Designing an antibody Fv against ribosomal protein uS8

How does an antibody hold a surface where glutamates, lysines and exposed backbone lie among a few hydrophobic side chains? Covering a polar group strips away its water, a cost the binder must repay with a well-placed partner. That is the problem at this site on small ribosomal subunit protein uS8 from the Microgenomates group.

The target sequence is: MITDPIADMLSQIKNAFLVKRATLTIPHSKLKEKIIEVLIEEGYLQNLKLKEEGKKKFLEIYLKYLEDGTPAVTDIKRVSKSSLRRYTSKKMFEIDSSLGISILTTSKGVLSDSKAKKLGVGGEIICRVY

The starting Fv is: VH: EVQLQQSGPELVKPGASVKISCKASGYTFTNFFMHWVKQSHGKSLEWVGYTYSYFGDTGYNQKFKSKATLTLDNSSRTAYMELRSLTSEDSAVYYCVRLYQERRGKIFYYWGQGTTLTVSS VL: DIKMTQSPSSMYASLGERVTITCKASQGIVFPPSWFQQKPGKSPKTLIYRGSILQDGVPSRFSGSGSGQDYSLTISSLEYEDMGIYYCLQTYGFVWTFGAGTKLELK

Computed backbone of the complex, before any changes:
């Protein structure tokens, strides 16, 4: 039983990088799609295709490797439910982004920490990416 | 510095085939996407397809799927586009374009100088 | 496939004028488009990537903006060397789609 579909997706991405896969195909959801779009925008993933097989929708995620073959993602950490996941717009400036990014759900959608800061919104952290 | 050098202009007869080359220098040829673009009438840009060197993946614009064949030769650092069953509609300038994205960094589009194809009829 | 509707197809502008070129995507795109300039006899040159980031060596009079389906390239004060053809490009799903181009000519 999958109780956290986002944690499952992030684990599948990490595992796909470890074995040097070109792609990873997972069942579609809007939240998954939005997280992947942020990862592509920030340069951690290469691209994305939406696929349908009959009535089922899938995300075909294209993994990104640097010119030397190194994965563009070093690690992805799912932020578990805790009191430390919610960030006000003011608290957003405490997020350390020197090594990577945070991805948040906000009133303005799924955003990176830098984009959330620019738009003056806070939100709930989904994950950190290195 | 990354440079893409394309083969010279081609003048061919209808019905023939042509193979355009794009030789890369200034980087390793592995682990990148090479795209091909057709420019018609000095303005209209149409994507033909891509090759991905690391995984051998090739994708085509459906419009060009029966017209073009895209290949790579890693040993010579050369990408190729073959166009078959040429007609006057295939007369254009063709570009190879390397797309490279740094992690959290800049995006680089490296364009070849273009190859002019003229199909005489 | 995602269509990019670029407008205008051509325009005349005076030196020092503010120029705006638009691209509208037929659906939302994964990341904001790139903008290119092409001068006669030359390959396209990158001006803007990720919708708003200037490529190295591009003058600051160029800017990009937009979100969702609507994007624009602005030249704040037109200079003589800015004449040429301008294109937007989207790359979602590995399918590249260019705008039809905007020819910018001196009035």

All structures and outcomes here are computed predictions, untested by experiment. Binder residues are marked VH or VL, and unmarked residues belong to the target. Numbering runs sequentially along each chain, without an antibody scheme. Each trial makes one substitution in the parent, the best design so far.

What does VL F31H do in CDR-L1?

Prediction: The variant is inferior by the score. The phenylalanine rests against the target's helical residues I40 and E41, whereas histidine yields no reliable placement of the Fv. A smaller, more polar ring probably covers I40 less well.

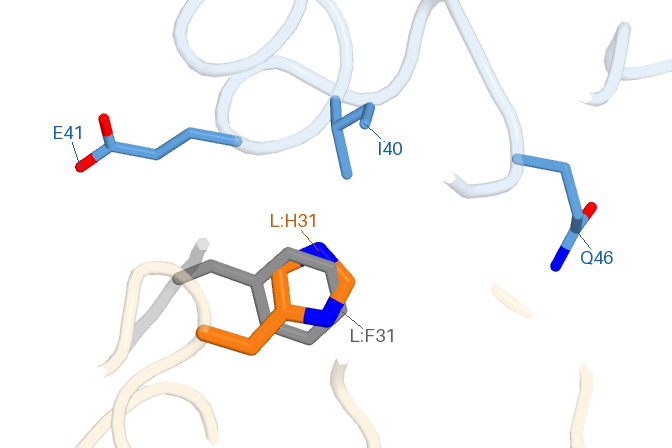
VL F31H beside I40, E41 and Q46, with the old side chain gray, the new one orange and target residues blue. Here and below, any dashes link polar atoms that lie close in one sampled model; only those that persist from model to model count as bonds in the text.

How does VH E102N, in CDR-H3, fare?

Prediction: The substitution is computed to be unfavorable, and the complex becomes uncertain. The glutamate hydrogen-bonds to K64 through its backbone, which asparagine also has, so that contact does not explain the loss.

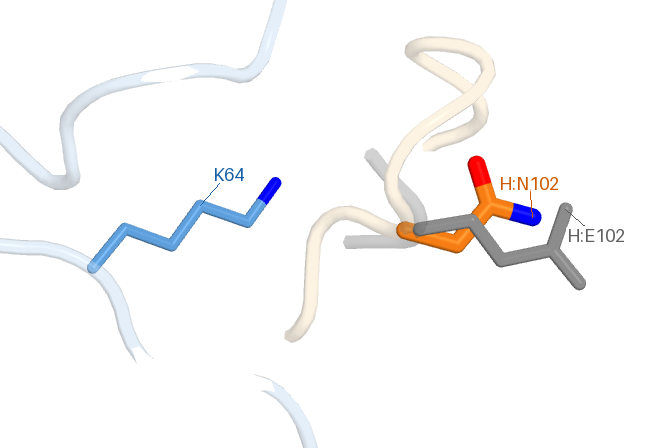
VH E102N with target K64.

What follows from VH R104T in the same loop?

Prediction: Predicted affinity decreases. The arginine pairs backbone to backbone with E42, lies against Y44, G100 and I101, and hydrogen-bonds to the backbone of S97 and G100. Threonine gives no dependable structure and is presumably too short to span these residues.

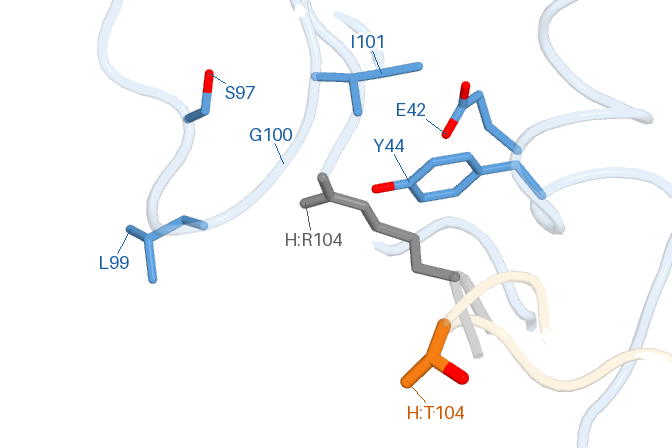
VH R104T among target E42, Y44, S97, G100 and I101.

And VH E102D, which shortens the side chain but keeps its charge?

Prediction: This variant is predicted to bind worse. The backbone bond to K64 gives way to an unsettled arrangement. With both replacements losing, glutamate's length may matter, although no contact shows why.

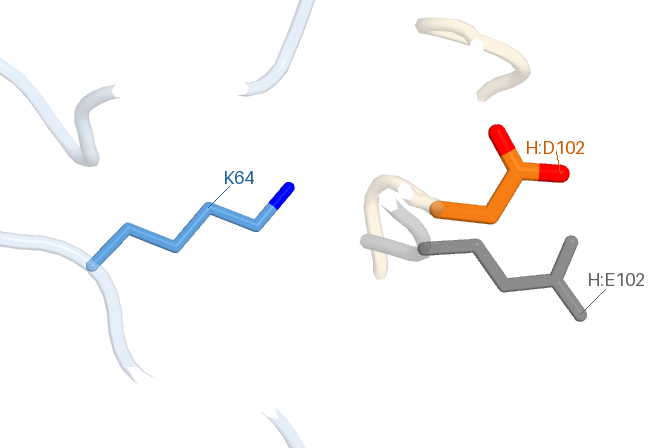
VH E102D beside target K64.

What happens with VH R103M, also in CDR-H3?

Prediction: The modelled interface deteriorates. Arginine sits against Y44 and A72 and donates a hydrogen bond to the A72 backbone. Flexible, nonpolar methionine may seat the loop differently, but its complex is too uncertain to reveal the cause.

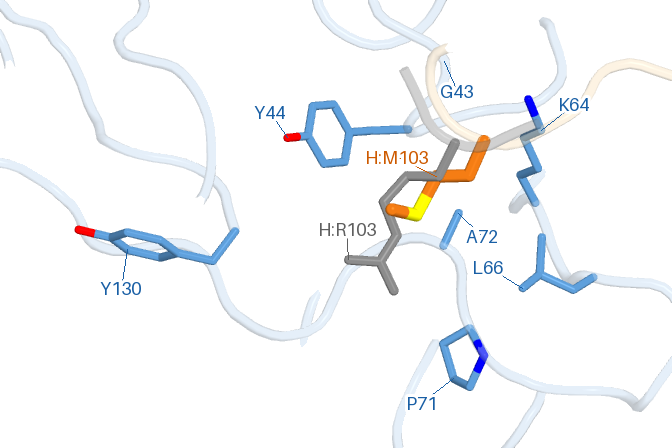
VH R103M near target Y44, L66 and A72.

What does an added hydroxyl do in CDR-L3, through VL F94Y?

Prediction: It is computed to be unfavorable. Phenylalanine nestles among Q46, N47, K49 and Y62 on the target's strands, while tyrosine leaves the binding mode unresolved. The hydroxyl may lack room or a partner.

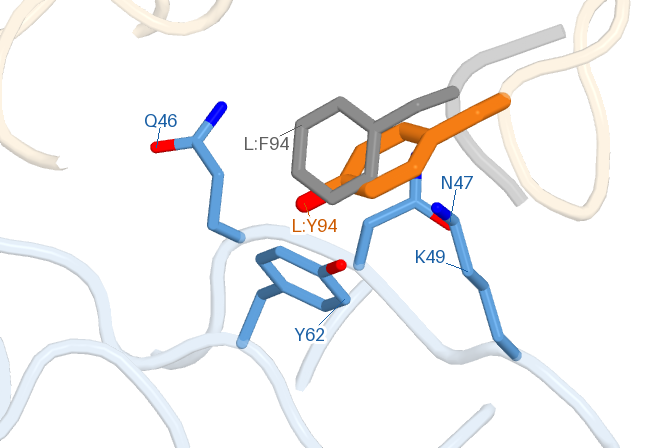
VL F94Y with target Q46, N47, K49 and Y62.

What about removing a CDR-L2 side chain with VL R50G?

Prediction: Predicted affinity decreases. Arginine leans on E41 and hydrogen-bonds to its backbone, and with glycine the Fv cannot be placed reliably. Lost contact or a looser loop could be responsible.

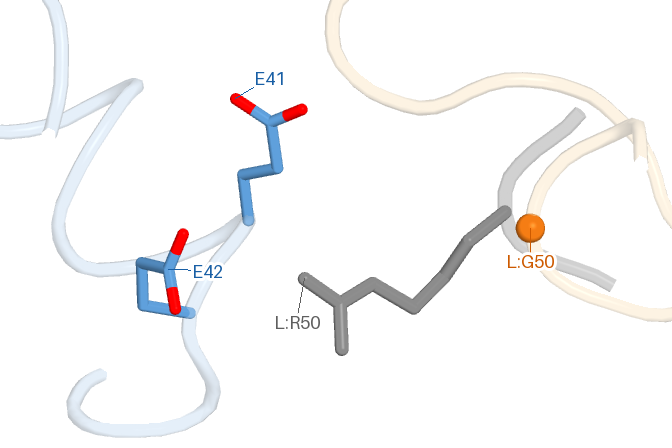
VL R50G beside target E41 and E42.

Back in CDR-L1, how does VL F31Y compare?

Prediction: It is inferior by the score. No trustworthy arrangement replaces the packing against I40 and E41. Since histidine also loses, this helical patch seems to prefer a ring without polar groups.

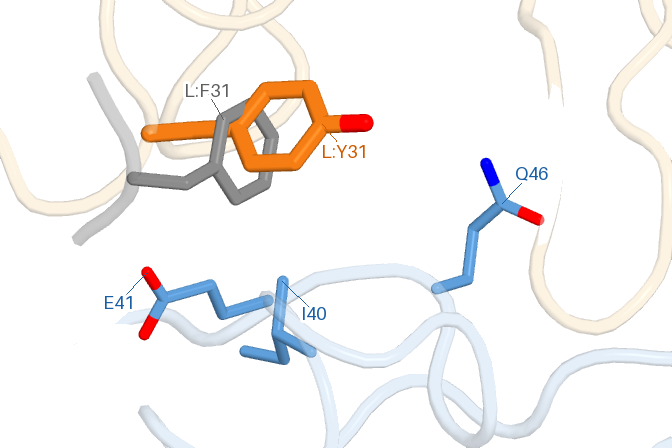
VL F31Y near target I40, E41 and Q46.

What comes of lengthening an acid in CDR-H2 with VH D57E?

Prediction: The modelled interface improves. Aspartate only grazes Y62, but glutamate packs against it, hydrogen-bonds to it and forms a salt bridge with K49. One extra methylene apparently brings the carboxylate within reach. Elsewhere, VH R103 gains contact with L66. This variant becomes the parent.

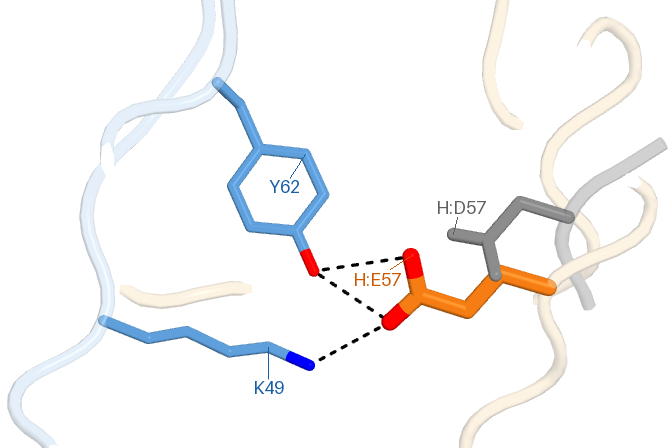
VH D57E with target K49 and Y62.

How does this parent respond to VL F94T in CDR-L3?

Prediction: The variant is predicted to bind far worse. The ring covers N47, K49 and Y62, whereas threonine gives no credible complex. Taken with the tyrosine result, this suggests a need for both bulk and a nonpolar edge.

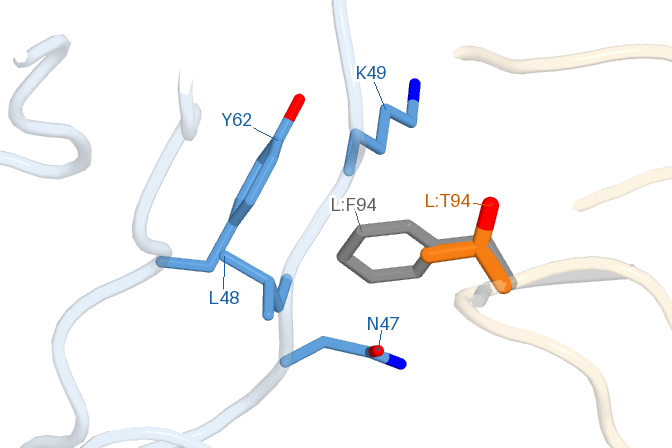
VL F94T, laid onto the parent's pose, with target N47, L48, K49 and Y62.

What does a charge reversal, VH R103D, do in CDR-H3?

Prediction: Predicted affinity decreases sharply. Arginine touches Y44, L66 and A72 and bonds to the A72 backbone, while aspartate leaves the docking in doubt. A short carboxylate probably sits poorly among hydrophobic groups and backbone carbonyls.

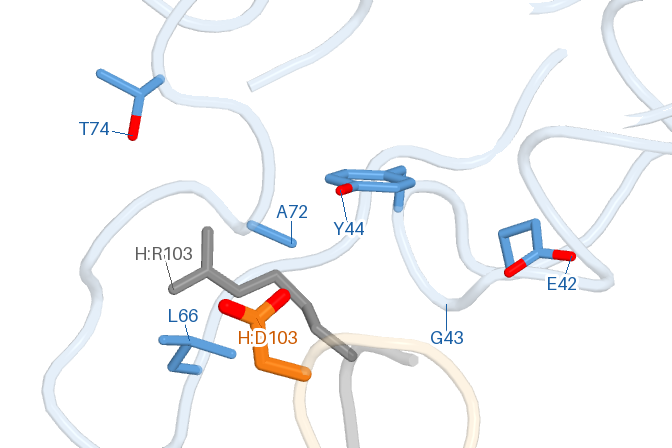
VH R103D among target E42, Y44, L66 and A72.

What is the effect of VL Y92D in CDR-L3?

Prediction: The result is far inferior by the score, with no settled binding mode. Tyrosine merely brushes E37, I40, N47 and L48, so lost contacts hardly explain so large a drop. Repulsion between aspartate and E37 is one possibility.

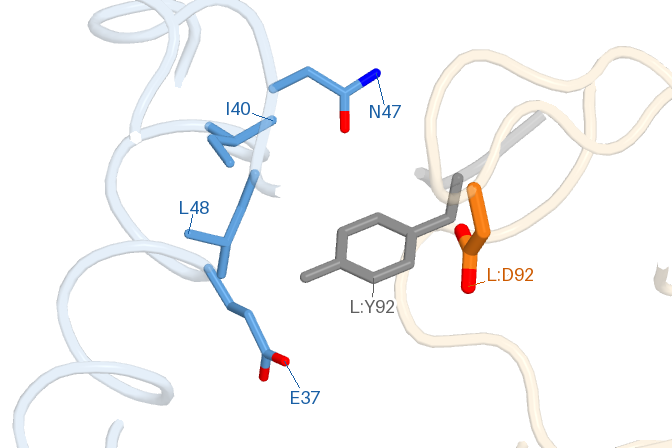
VL Y92D near target E37, I40, N47 and L48.

What happens next door with VL G93Q?

Prediction: Predicted affinity increases greatly. Glycine offers a backbone hydrogen bond to N47. Glutamine instead lies along L48 and K49 and hydrogen-bonds to the L50 backbone, plausibly using a stretch of strand that glycine cannot reach. VH Y54 also gains packing against A22, and VL Y92 a hydrogen bond to E33. The substitution joins VH D57E in the parent.

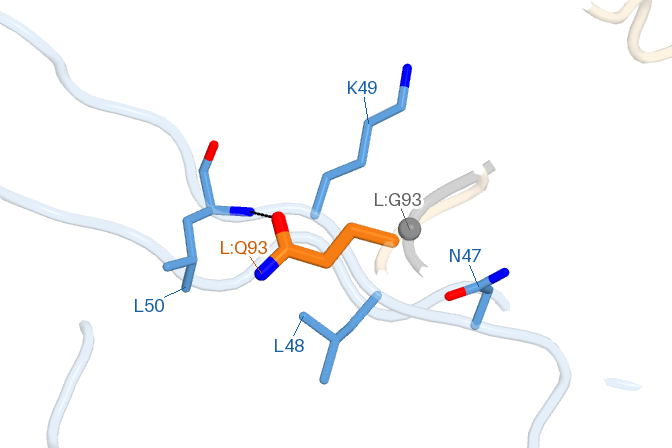
VL G93Q along target N47, L48, K49 and L50.

How does VH F32S, in CDR-H1, turn out?

Prediction: It is superior by the score and is carried forward. Neither residue touches the target consistently, so the effect is probably indirect, perhaps a shift of the loop. VH T28 gains backbone and side-chain hydrogen bonds to E67, while VH F29 loses contact with E67 and VH Y54 loses its bond to the K20 backbone.

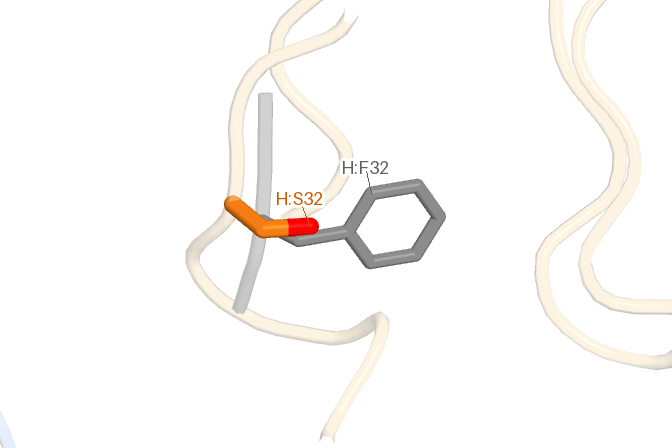
VH F32S, with no target residue close enough to draw.

What does trimming CDR-H3 with VH R104A do?

Prediction: The modelled interface deteriorates. Alanine keeps the backbone pairing with E42 and the contact with Y44, but loses everything arginine makes with S97, G100 and I101. Bonds gained from VH Y54 to the K20 backbone and from VL R50 to the E41 backbone do not compensate. As with threonine, reach seems to be missing.

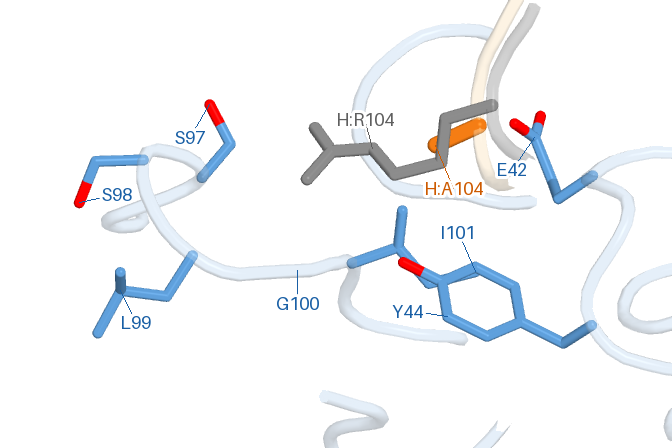
VH R104A among target E42, Y44, S97, G100 and I101.

What about VH E57S in CDR-H2?

Prediction: The substitution is computed to be unfavorable. Serine makes no lasting contact, giving up the K49 salt bridge and the bonding and packing with Y62, although VL R50 again bonds to the E41 backbone. Set beside aspartate, this suggests that the position needs an acid long enough to reach its partners.

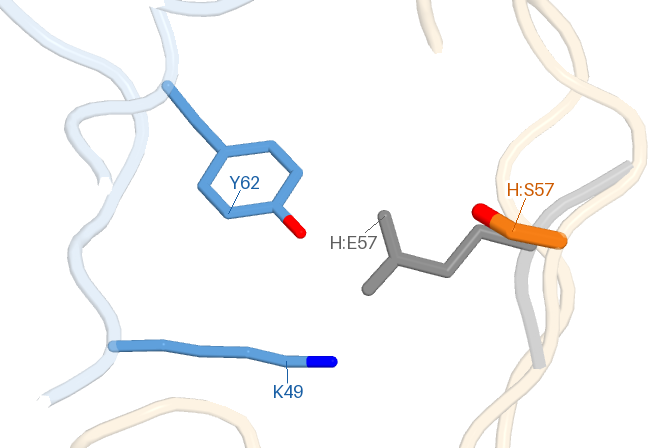
VH E57S beside target K49 and Y62.

How does CDR-H3 take a proline, in VH R103P?

Prediction: Predicted affinity is essentially unchanged, and the parent stays. Proline loses the hydrogen bond to A72, keeps the packing against Y44 and A72, and adds G43 and L66. The bond from VL R50 to the E41 backbone appears here too. Positive charge is thus dispensable, and proline's compact, rigid ring may compensate in a way methionine and aspartate cannot.

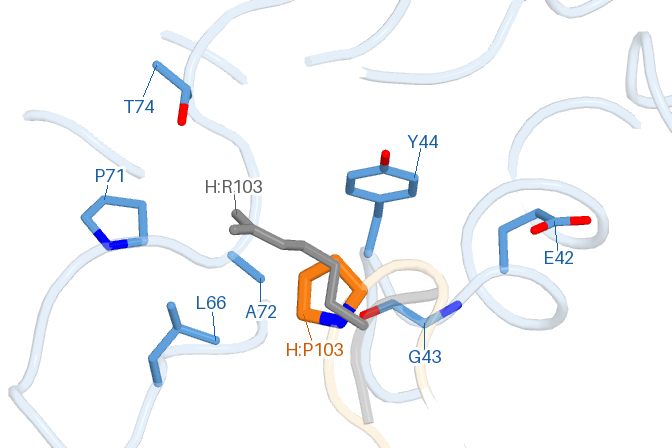
VH R103P near target G43, Y44, L66 and A72.

The best design carries VH D57E, VH F32S and VL G93Q. Its interface is modelled with confidence, and it is predicted to bind far better than the starting Fv.

Its sequence is: VH: EVQLQQSGPELVKPGASVKISCKASGYTFTNSFMHWVKQSHGKSLEWVGYTYSYFGETGYNQKFKSKATLTLDNSSRTAYMELRSLTSEDSAVYYCVRLYQERRGKIFYYWGQGTTLTVSS VL: DIKMTQSPSSMYASLGERVTITCKASQGIVFPPSWFQQKPGKSPKTLIYRGSILQDGVPSRFSGSGSGQDYSLTISSLEYEDMGIYYCLQTYQFVWTFGAGTKLELK

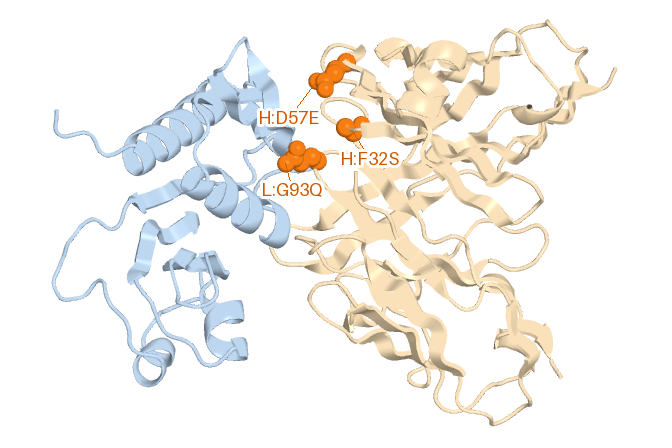
The whole final complex, with the target pale blue, the binder pale orange and side chains that differ from the start as orange spheres.

What, then, does this target want? The predictions favor long polar side chains that reach their partners: VH E57 for K49 and Y62, VH R104 for the loop around S97 and G100, and VL Q93 at the strand, where L48 is its remaining steady contact in the final model. They also favor plain phenyl rings, VL F31 on the helix and VL F94 over the strands, along with VL Y92 hydrogen-bonding to E33 and E37. Small VH S32 appears to help indirectly, with VH T28 joining VH R98 at E67.

At VH position 103, arginine and proline serve about equally against Y44 and A72. The predictions argue against aspartate there or in place of VL Y92, against polar replacements for the two VL phenylalanines, and against shortening VH E57, VH E102, VH R104 or VL R50.